# A nanobody interface on a GNAT family acetyltransferase

The nanobody studied here covers a mixed surface of a GNAT family acetyltransferase from Actinomycetaceae, where the end of a helix lies beside several strands and their adjoining loops. This surface offers charged side chains, hydrophobic patches and exposed backbone. All structures and outcomes are model predictions, and experiments might show otherwise.

Target sequence: MAIKIVNEASKVVVDGMNRLLPQLSSSATSMSEEDVARFLEQPSTTLFVYTPDDDPDNILGMLTLVVFEIPTGIRAWVEDVVVAEETRGQGAGRQLVDASVEYAHKIGAKTVDLTSRPTREAANRLYRRTGFEQRETNVYRYNC

Starting nanobody: EVQLVESGGGLVQAGGSLRLSCVASGIINDNRVIAWYRQPPGNERDWVATIYRRHRNYADSVKGRFTVSRDNAKNTLYLQMNSLEPEDTATYYCWDFKKNIWGQGTLVTVSS

The two are predicted to dock like this:
């Protein structure tokens, strides 16, 4: 099993992302190759994918890392973590998270943040196992 | 398409200094995250230093001895290596974090 950073849109990448998107949101719509290319070209975003060693075109998980500079330093956020159901128990989620955290550390981010619904029990266990701490803080949302 | 070419390697005595260059065929600017890695003989590549905007980050083994810098006008990244030790002997690579593109490398040999 290998973690890769995706830097170009291709049919393999587009199809793989579109297979995984419904697991993140039941209302997700498919991305076109142009949509994926625009997403990948964003300076602040990095797409990590999880693939079998013997089938590197088979994307079985993905993670988006957002890294940006603010006056107080470099910040990093983990977004849209998903692993295909057929790969559960193979450590895919841990490998994706570990790779993203290592990447953020080497860039110089002082923290890596994420949010996770309390009902996402497996995800919350994963984040604790990989070294994330639950913070005592508020998350506010403004609906536009 | 980004291509990276390292240069400046060579033989140097312990305690000496060397400056490596990494020239990109594409545009290097403050938004690019580029790093130096090194591969000692028979070993895996180890991270050395990263430059991103005004921030520089270093592996513990090189802090205080190595300095990374960038000249955007020349599309060039530099690694200034001071107080070199035999353990610094390696092939040095630059790497673009997002494009996941490596250069061909430049060999640095530090003799005692």
């Amino acid at each position: 099993m290998a973690i890769k950073i995706v830097n170009e849109a291709s049919k393999v990448v587009v199809d793989g992302m579109n297979r995984l998107l419904p697991q993140l949101s039941s209302s997700a719509t498919s991305m076109s190759e142009e949509d994926v290319a625009r997403f990948l070209e964003q300076p602040s975003t990095t797409l990590f994918v999880y693939t079998p060693d013997d089938d590197p075109d088979n994307i079985l998980g993905m993670l988006t890392l957002v890294v940006f500079e603010i006056p107080t330093g470099i910040r990093a956020w983990v977004e849209d973590v998903v692993v295909a159901e057929e790969t559960r128990g193979q450590g895919a989620g841990r490998q994706l998270v570990d790779a993203s955290v290592e990447y953020a550390h080497k860039i110089g981010a002082k923290t890596v943040d994420l949010t996770s619904r309390p009902t996402r029990e497996a995800a919350n266990r994963l984040y604790r196992r990989t070294g994330f701490e639950q913070r005592e803080t508020n998350v506010y949302r403004y609906n536009c | 398409e980004v291509q990276l070419v390292e240069s400046g390697g060579g033989l140097v005595q312990a305690g000496g200094s060397l400056r490596l260059s990494c020239v990109a065929s594409g545009i290097i600017n403050d938004n690019r995250v580029i790093a130096w890695y090194r591969q000692p003989p028979g070993n895996e590549r180890d991270w050395v230093a990263t430059i991103y905007r005004r921030h520089r980050n270093y592996a513990d083994s090189v802090k205080g001895r190595f300095t990374v810098s960038r000249d955007n006008a020349k599309n060039t990244l530099y690694l200034q290596m001071n107080s070199l030790e035999p353990e610094d002997t390696a092939t040095y690579y630059c790497w673009d974090f997002k494009k996941n593109i490596w250069g061909q490398g430049t060999l640095v040999t530090v003799s005692s």

Numbering runs sequentially along each chain and follows no antibody scheme. Each mutant is made from, and compared with, the best design so far, called the current lead.

## CDR2 and CDR3 along the helix and strands

According to the prediction, the mutant combining R53L and F97M binds no differently from the starting design, which remains the lead. In CDR2, Leu53 still touches the target's Glu69 but cannot form arginine's salt bridge. In CDR3, Met97 keeps the target's Tyr103 but loses phenylalanine's contacts with Lys106 and Ile107. These losses do not explain the even result.

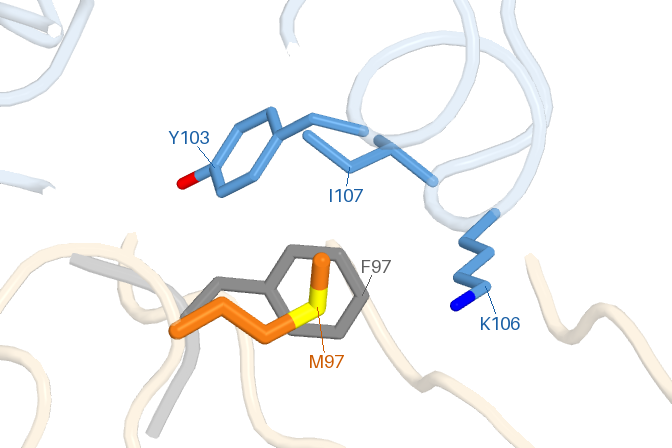
F97M beside target Tyr103, Lys106 and Ile107, with the old side chain gray, the new one orange and target residues blue. Only one of the repeated predictions is pictured each time, with dashes for its possible hydrogen bonds; the text follows the consensus of the predictions, so the two can differ.

N57L with K98E leaves the nanobody a far weaker predicted binder, with no reliable placement on the target. In the lead, Asn57 hydrogen-bonds to the backbone of target His105 and Lys106, and Lys98 to that of Leu40, Gln42 and Thr45. Neither leucine nor glutamate can donate such side-chain bonds, so either change could be responsible.

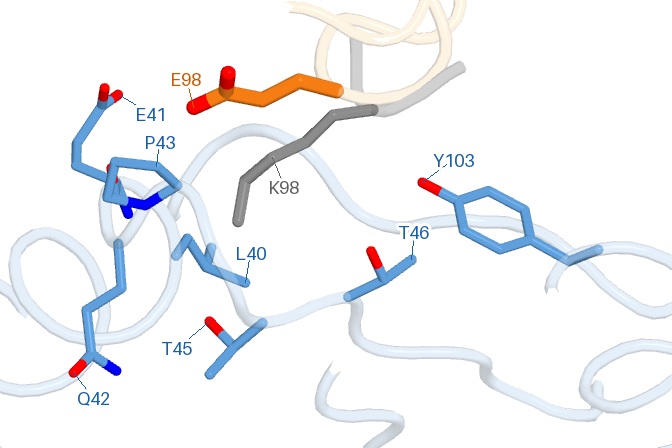
K98E laid onto the earlier design's pose, near target Leu40, Gln42 and Thr45.

What T50E and K99L produce is much weaker predicted binding, again without a credible docked structure. The lead's Thr50 rests against target Lys106 and bonds to its backbone, a niche that may be too tight for glutamate. Lys99 bonds to target Asn7 through its own backbone, which leucine could in principle also do.

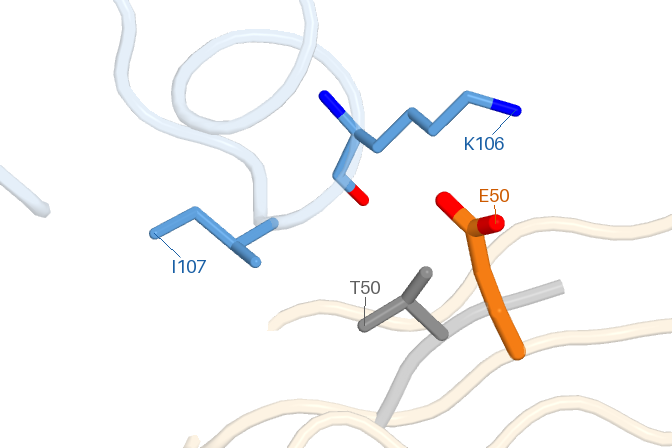
T50E beside target Lys106 and Ile107.

With T50K and R54Y, the nanobody is expected to bind far less readily, and its position is uncertain. Lysine puts a long cation where Thr50 meets the target's own Lys106. Tyrosine removes the charge from Arg54, which pairs with target Glu69 and also bonds to the backbone of Pro71. Both are plausible liabilities.

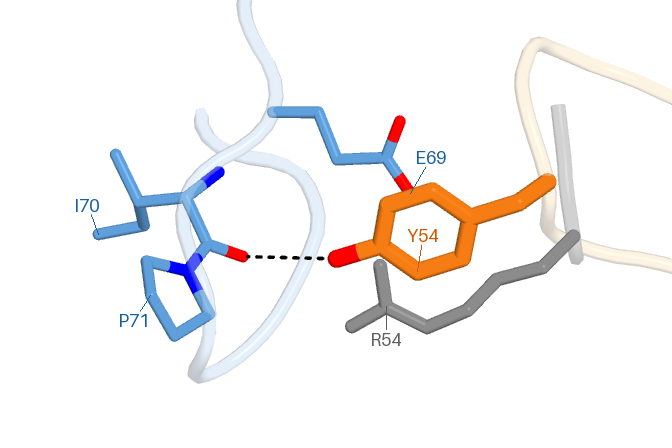
R54Y beside target Glu69, Ile70 and Pro71.

The prediction places F97M with N100E above the current lead, and both changes are carried forward. Whereas Asn100 only grazes target Ile5 and Asn7, Glu100 lies against Ile5 and hydrogen-bonds to its backbone. Met97 touches target Tyr103 and Lys106, while the binder's Lys99 trades its bond to Asn7 for simple contact. The new attachment at Ile5 may explain the gain, although neither change is tested alone.

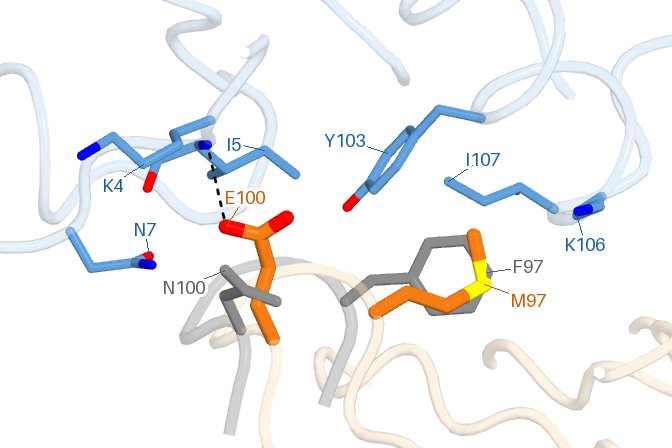
F97M and N100E with target Ile5, Asn7, Tyr103, Lys106 and Ile107.

The R54K and K98L mutant is predicted to bind much worse than the new lead and finds no dependable pose. Lysine preserves the charge at position 54, though not arginine's reach toward target Glu69 and Pro71. Leucine removes the amine with which Lys98 now bonds to the backbone of target Gln42 and Thr45, arguably the more drastic loss.

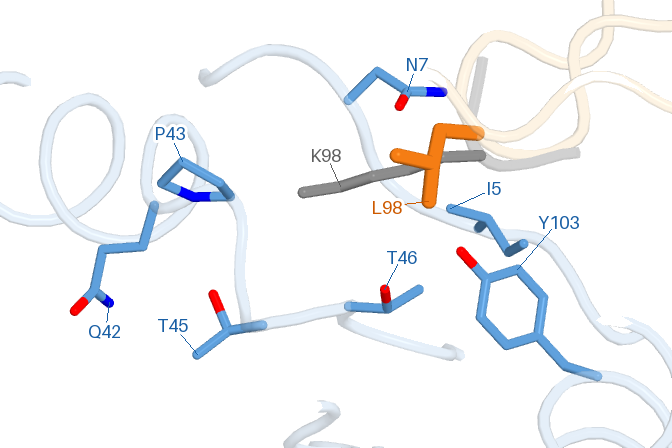
K98L among target residues including Asn7, Gln42 and Thr45.

## CDR1 and CDR2 around Pro43, Glu69 and the helix end

H55Y and N57T together make a stronger predicted binder, which becomes the lead. Tyr55 retains histidine's hydrogen bond to target Glu69 and its contact with Ile74, and the larger ring also reaches Gly73. Thr57 gives up asparagine's contacts with target His105 and Gly108, but keeps the bond to the Lys106 backbone and now nestles against that residue. Closer packing at either position could account for the improvement.

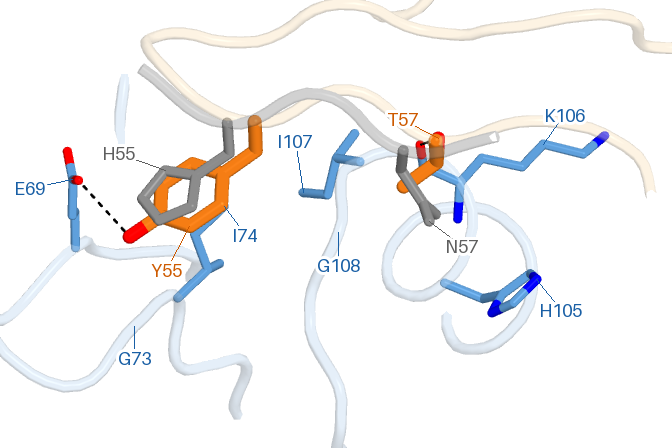
H55Y and N57T with target Glu69, Gly73, Ile74 and His105 through Gly108.

N31Y, in CDR1, produces weaker computed binding. Tyrosine touches target Pro43 just as asparagine does and gains no new partner, while the binder's Thr57 loses its packing against Lys106. The bulky ring may shift the nanobody's seating.

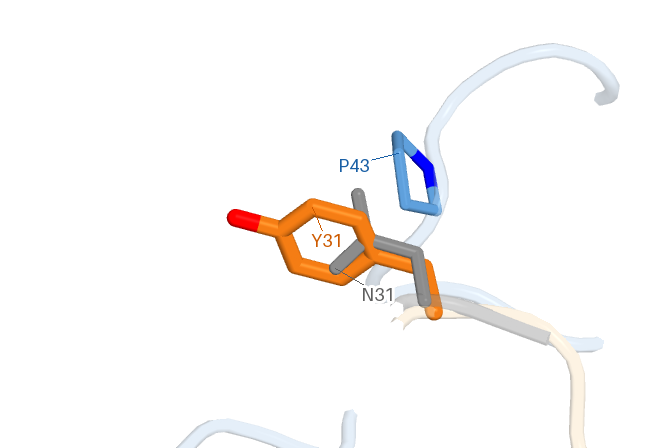
N31Y beside target Pro43.

Carrying T50Q and R53N, the nanobody is modelled to bind less readily. Gln50 keeps the bond to the target's Lys106 backbone but loses threonine's packing, and Asn53 reduces the Glu69 salt bridge to a hydrogen bond. The framework residues Tyr37 and Trp47 also let go of Lys106, and Tyr55 loses its bond to Glu69. New contacts from Arg54 to target Glu69 and from Lys98 to Leu40 apparently do not compensate.

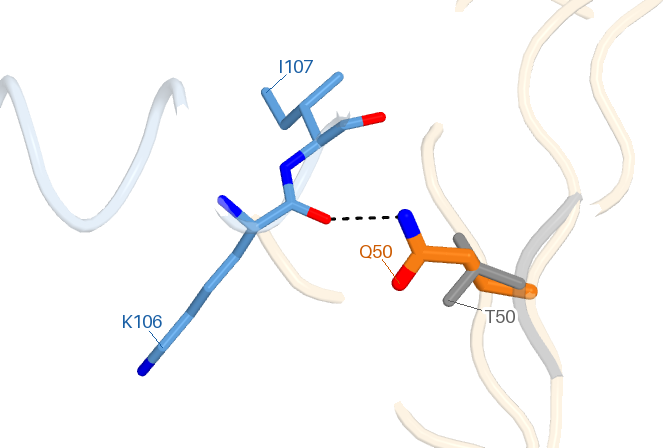
T50Q near target Lys106 and Ile107, with the old binder laid onto the new pose.

R53L on its own falls below the current lead in predicted binding. Leucine stays in contact with target Glu69, but the salt bridge is gone, suggesting that the charge of Arg53 matters. The same change showed no net cost in the first mutant, where F97M or the different background may have masked it.

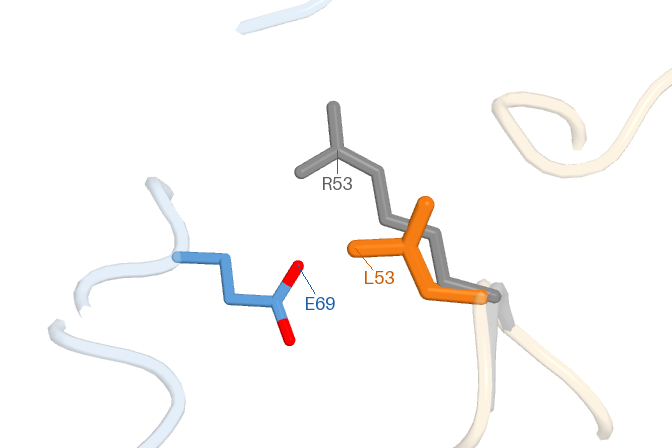
R53L beside target Glu69.

According to the prediction, the R54S and Y55E mutant binds worse than the lead. Ser54 offers target Glu69 a hydrogen bond in place of a salt bridge. Glu55 touches target Ile74 and Gly108 but abandons Glu69 and Gly73. Removing a positive charge and adding a negative one probably makes CDR2 a poorer match for this acidic spot.

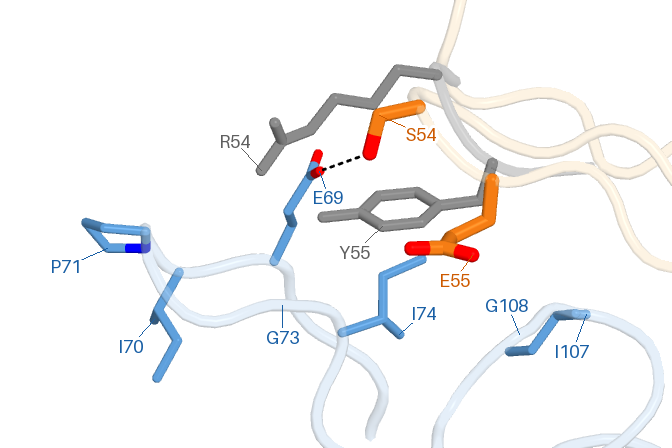
Y55E and R54S with target residues including Glu69, Gly73, Ile74 and Gly108.

V33P leaves the nanobody a stronger predicted binder and is kept in the lead. Like valine, this CDR1 proline sits against target Ile107, and the binder's Met97 now reaches Ile107 as well. Proline restricts the backbone, so it may steady the loop and let the hydrophobic side chains gather more closely.

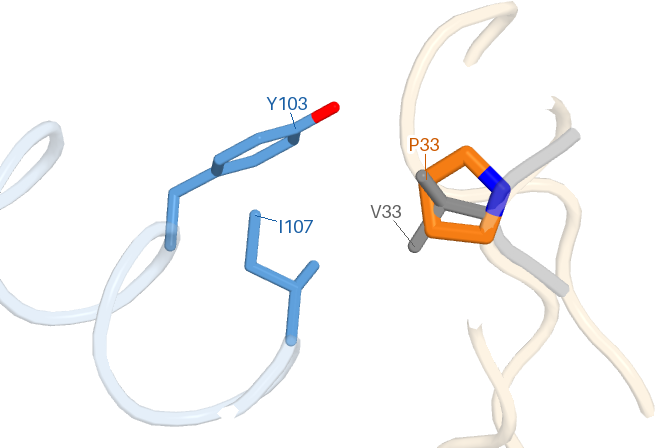
V33P beside target Tyr103 and Ile107.

## The helix face and its flanks

What M97V produces is far weaker predicted binding. Methionine spans target Tyr103, Lys106 and Ile107, whereas the short, branched valine reaches only Tyr103, and a regained bond from the binder's Arg54 to Pro71 does not rescue it. Reach appears important here, although methionine's equally sparse contacts in the first mutant warn that coverage is not the whole explanation.

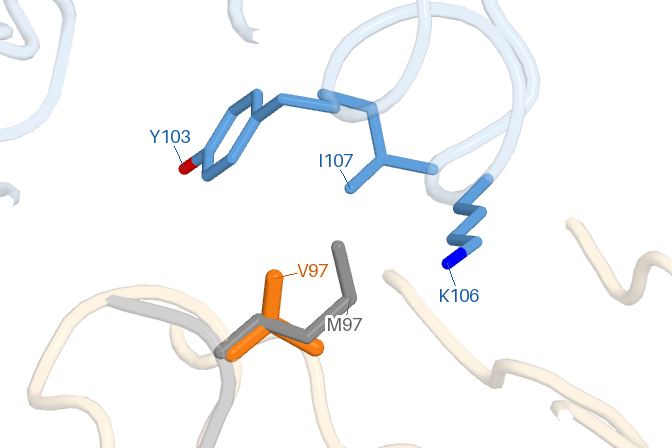
M97V against target Tyr103, Lys106 and Ile107.

With N31S and R53Q, the nanobody is expected to bind less readily. Ser31 all but withdraws from target Pro43, and neutral Gln53 hardly meets Glu69, arginine's salt-bridge partner. Elsewhere the binder's Tyr52 gains contact with Val67 and Arg54 bonds to Pro71, but Thr57 loses its packing on Lys106. The result agrees with a preference for charge at position 53, without isolating it.

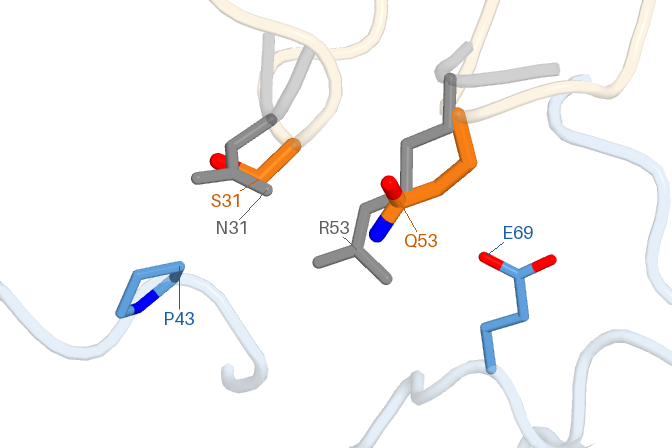
N31S and R53Q beside target Pro43 and Glu69.

The prediction puts K98F with E100Y far below the current lead. Phe98 keeps its main-chain bond to target Asn7 and leans on that residue, but loses lysine's bonds to the backbone of Gln42 and Thr45. Tyr100 still touches target Ile5 but lacks glutamate's hydrogen bond. Aromatic bulk seems a poor substitute for these polar attachments.

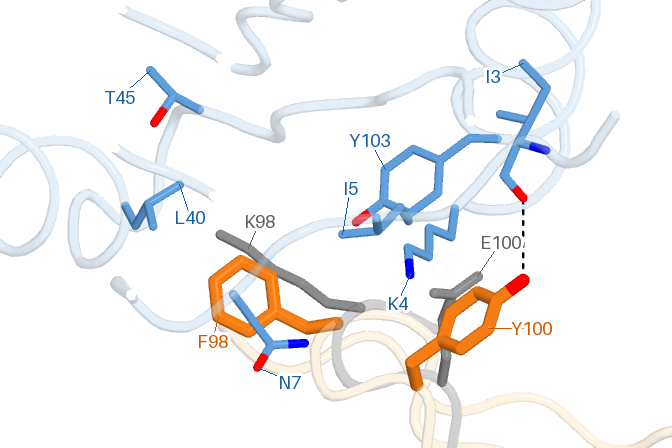
K98F and E100Y among target residues including Ile5, Asn7 and Thr45.

The T50I mutant is predicted to bind far worse than the lead. Isoleucine still touches target Lys106 but has no hydroxyl to bond with its backbone. Position 50 also loses contact with Ile107, and the binder's Thr57 no longer packs against Lys106. Small gains by Arg53 and Arg54 at target Glu69 and Pro71 do not offset this. Since Gln50 kept the hydrogen bond yet appeared in a losing mutant, both polarity and compactness probably count.

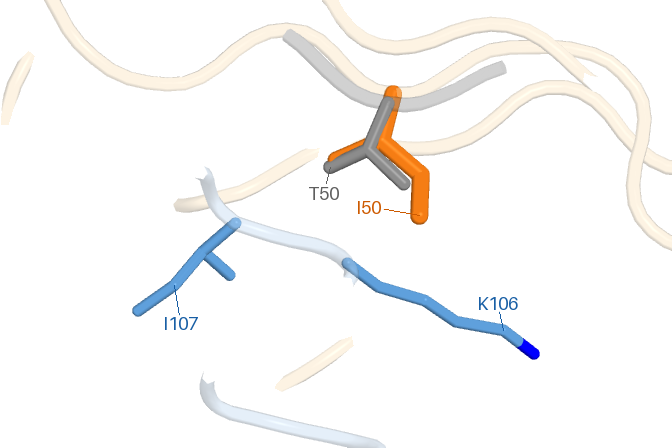
T50I beside target Lys106 and Ile107.

## The interface as a whole

The best design overall carries V33P, H55Y, N57T, F97M and N100E. It is predicted to bind far better than the starting nanobody, with a confidently modelled interface.

Final nanobody: EVQLVESGGGLVQAGGSLRLSCVASGIINDNRPIAWYRQPPGNERDWVATIYRRYRTYADSVKGRFTVSRDNAKNTLYLQMNSLEPEDTATYYCWDMKKEIWGQGTLVTVSS

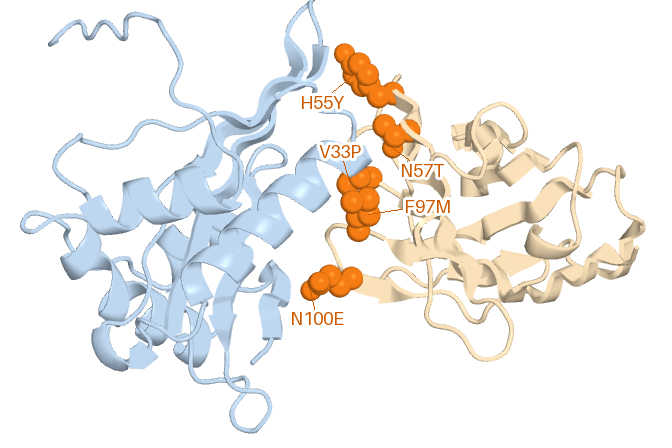
The final complex, with the target pale blue, the binder pale orange and the side chains that differ from the start as orange spheres.

At the target's helix end, the predictions favor small hydrogen-bond donors, Thr50 and Thr57, facing the Lys106 backbone, supported by the framework's Tyr37 and Trp47. Beside them, the binder's Pro33, Tyr52 and Met97 cover Ile107, with methionine extending to Tyr103. At target Glu69, they favor the positive charges of Arg53 and Arg54, together with Tyr55, which both hydrogen-bonds and packs. In CDR3, they favor polar attachments to the target backbone, from Lys98 to Gln42 and Thr45 and from Glu100 to Ile5.

The clearest changes to avoid, each tested alone, are isoleucine at binder position 50, valine at 97, leucine at 53 and tyrosine at 31. Paired changes add more tentative warnings against long or charged residues at 50, an acid at 55, and any replacement of Arg54 or Lys98, since every mutant that alters either one is predicted to bind worse.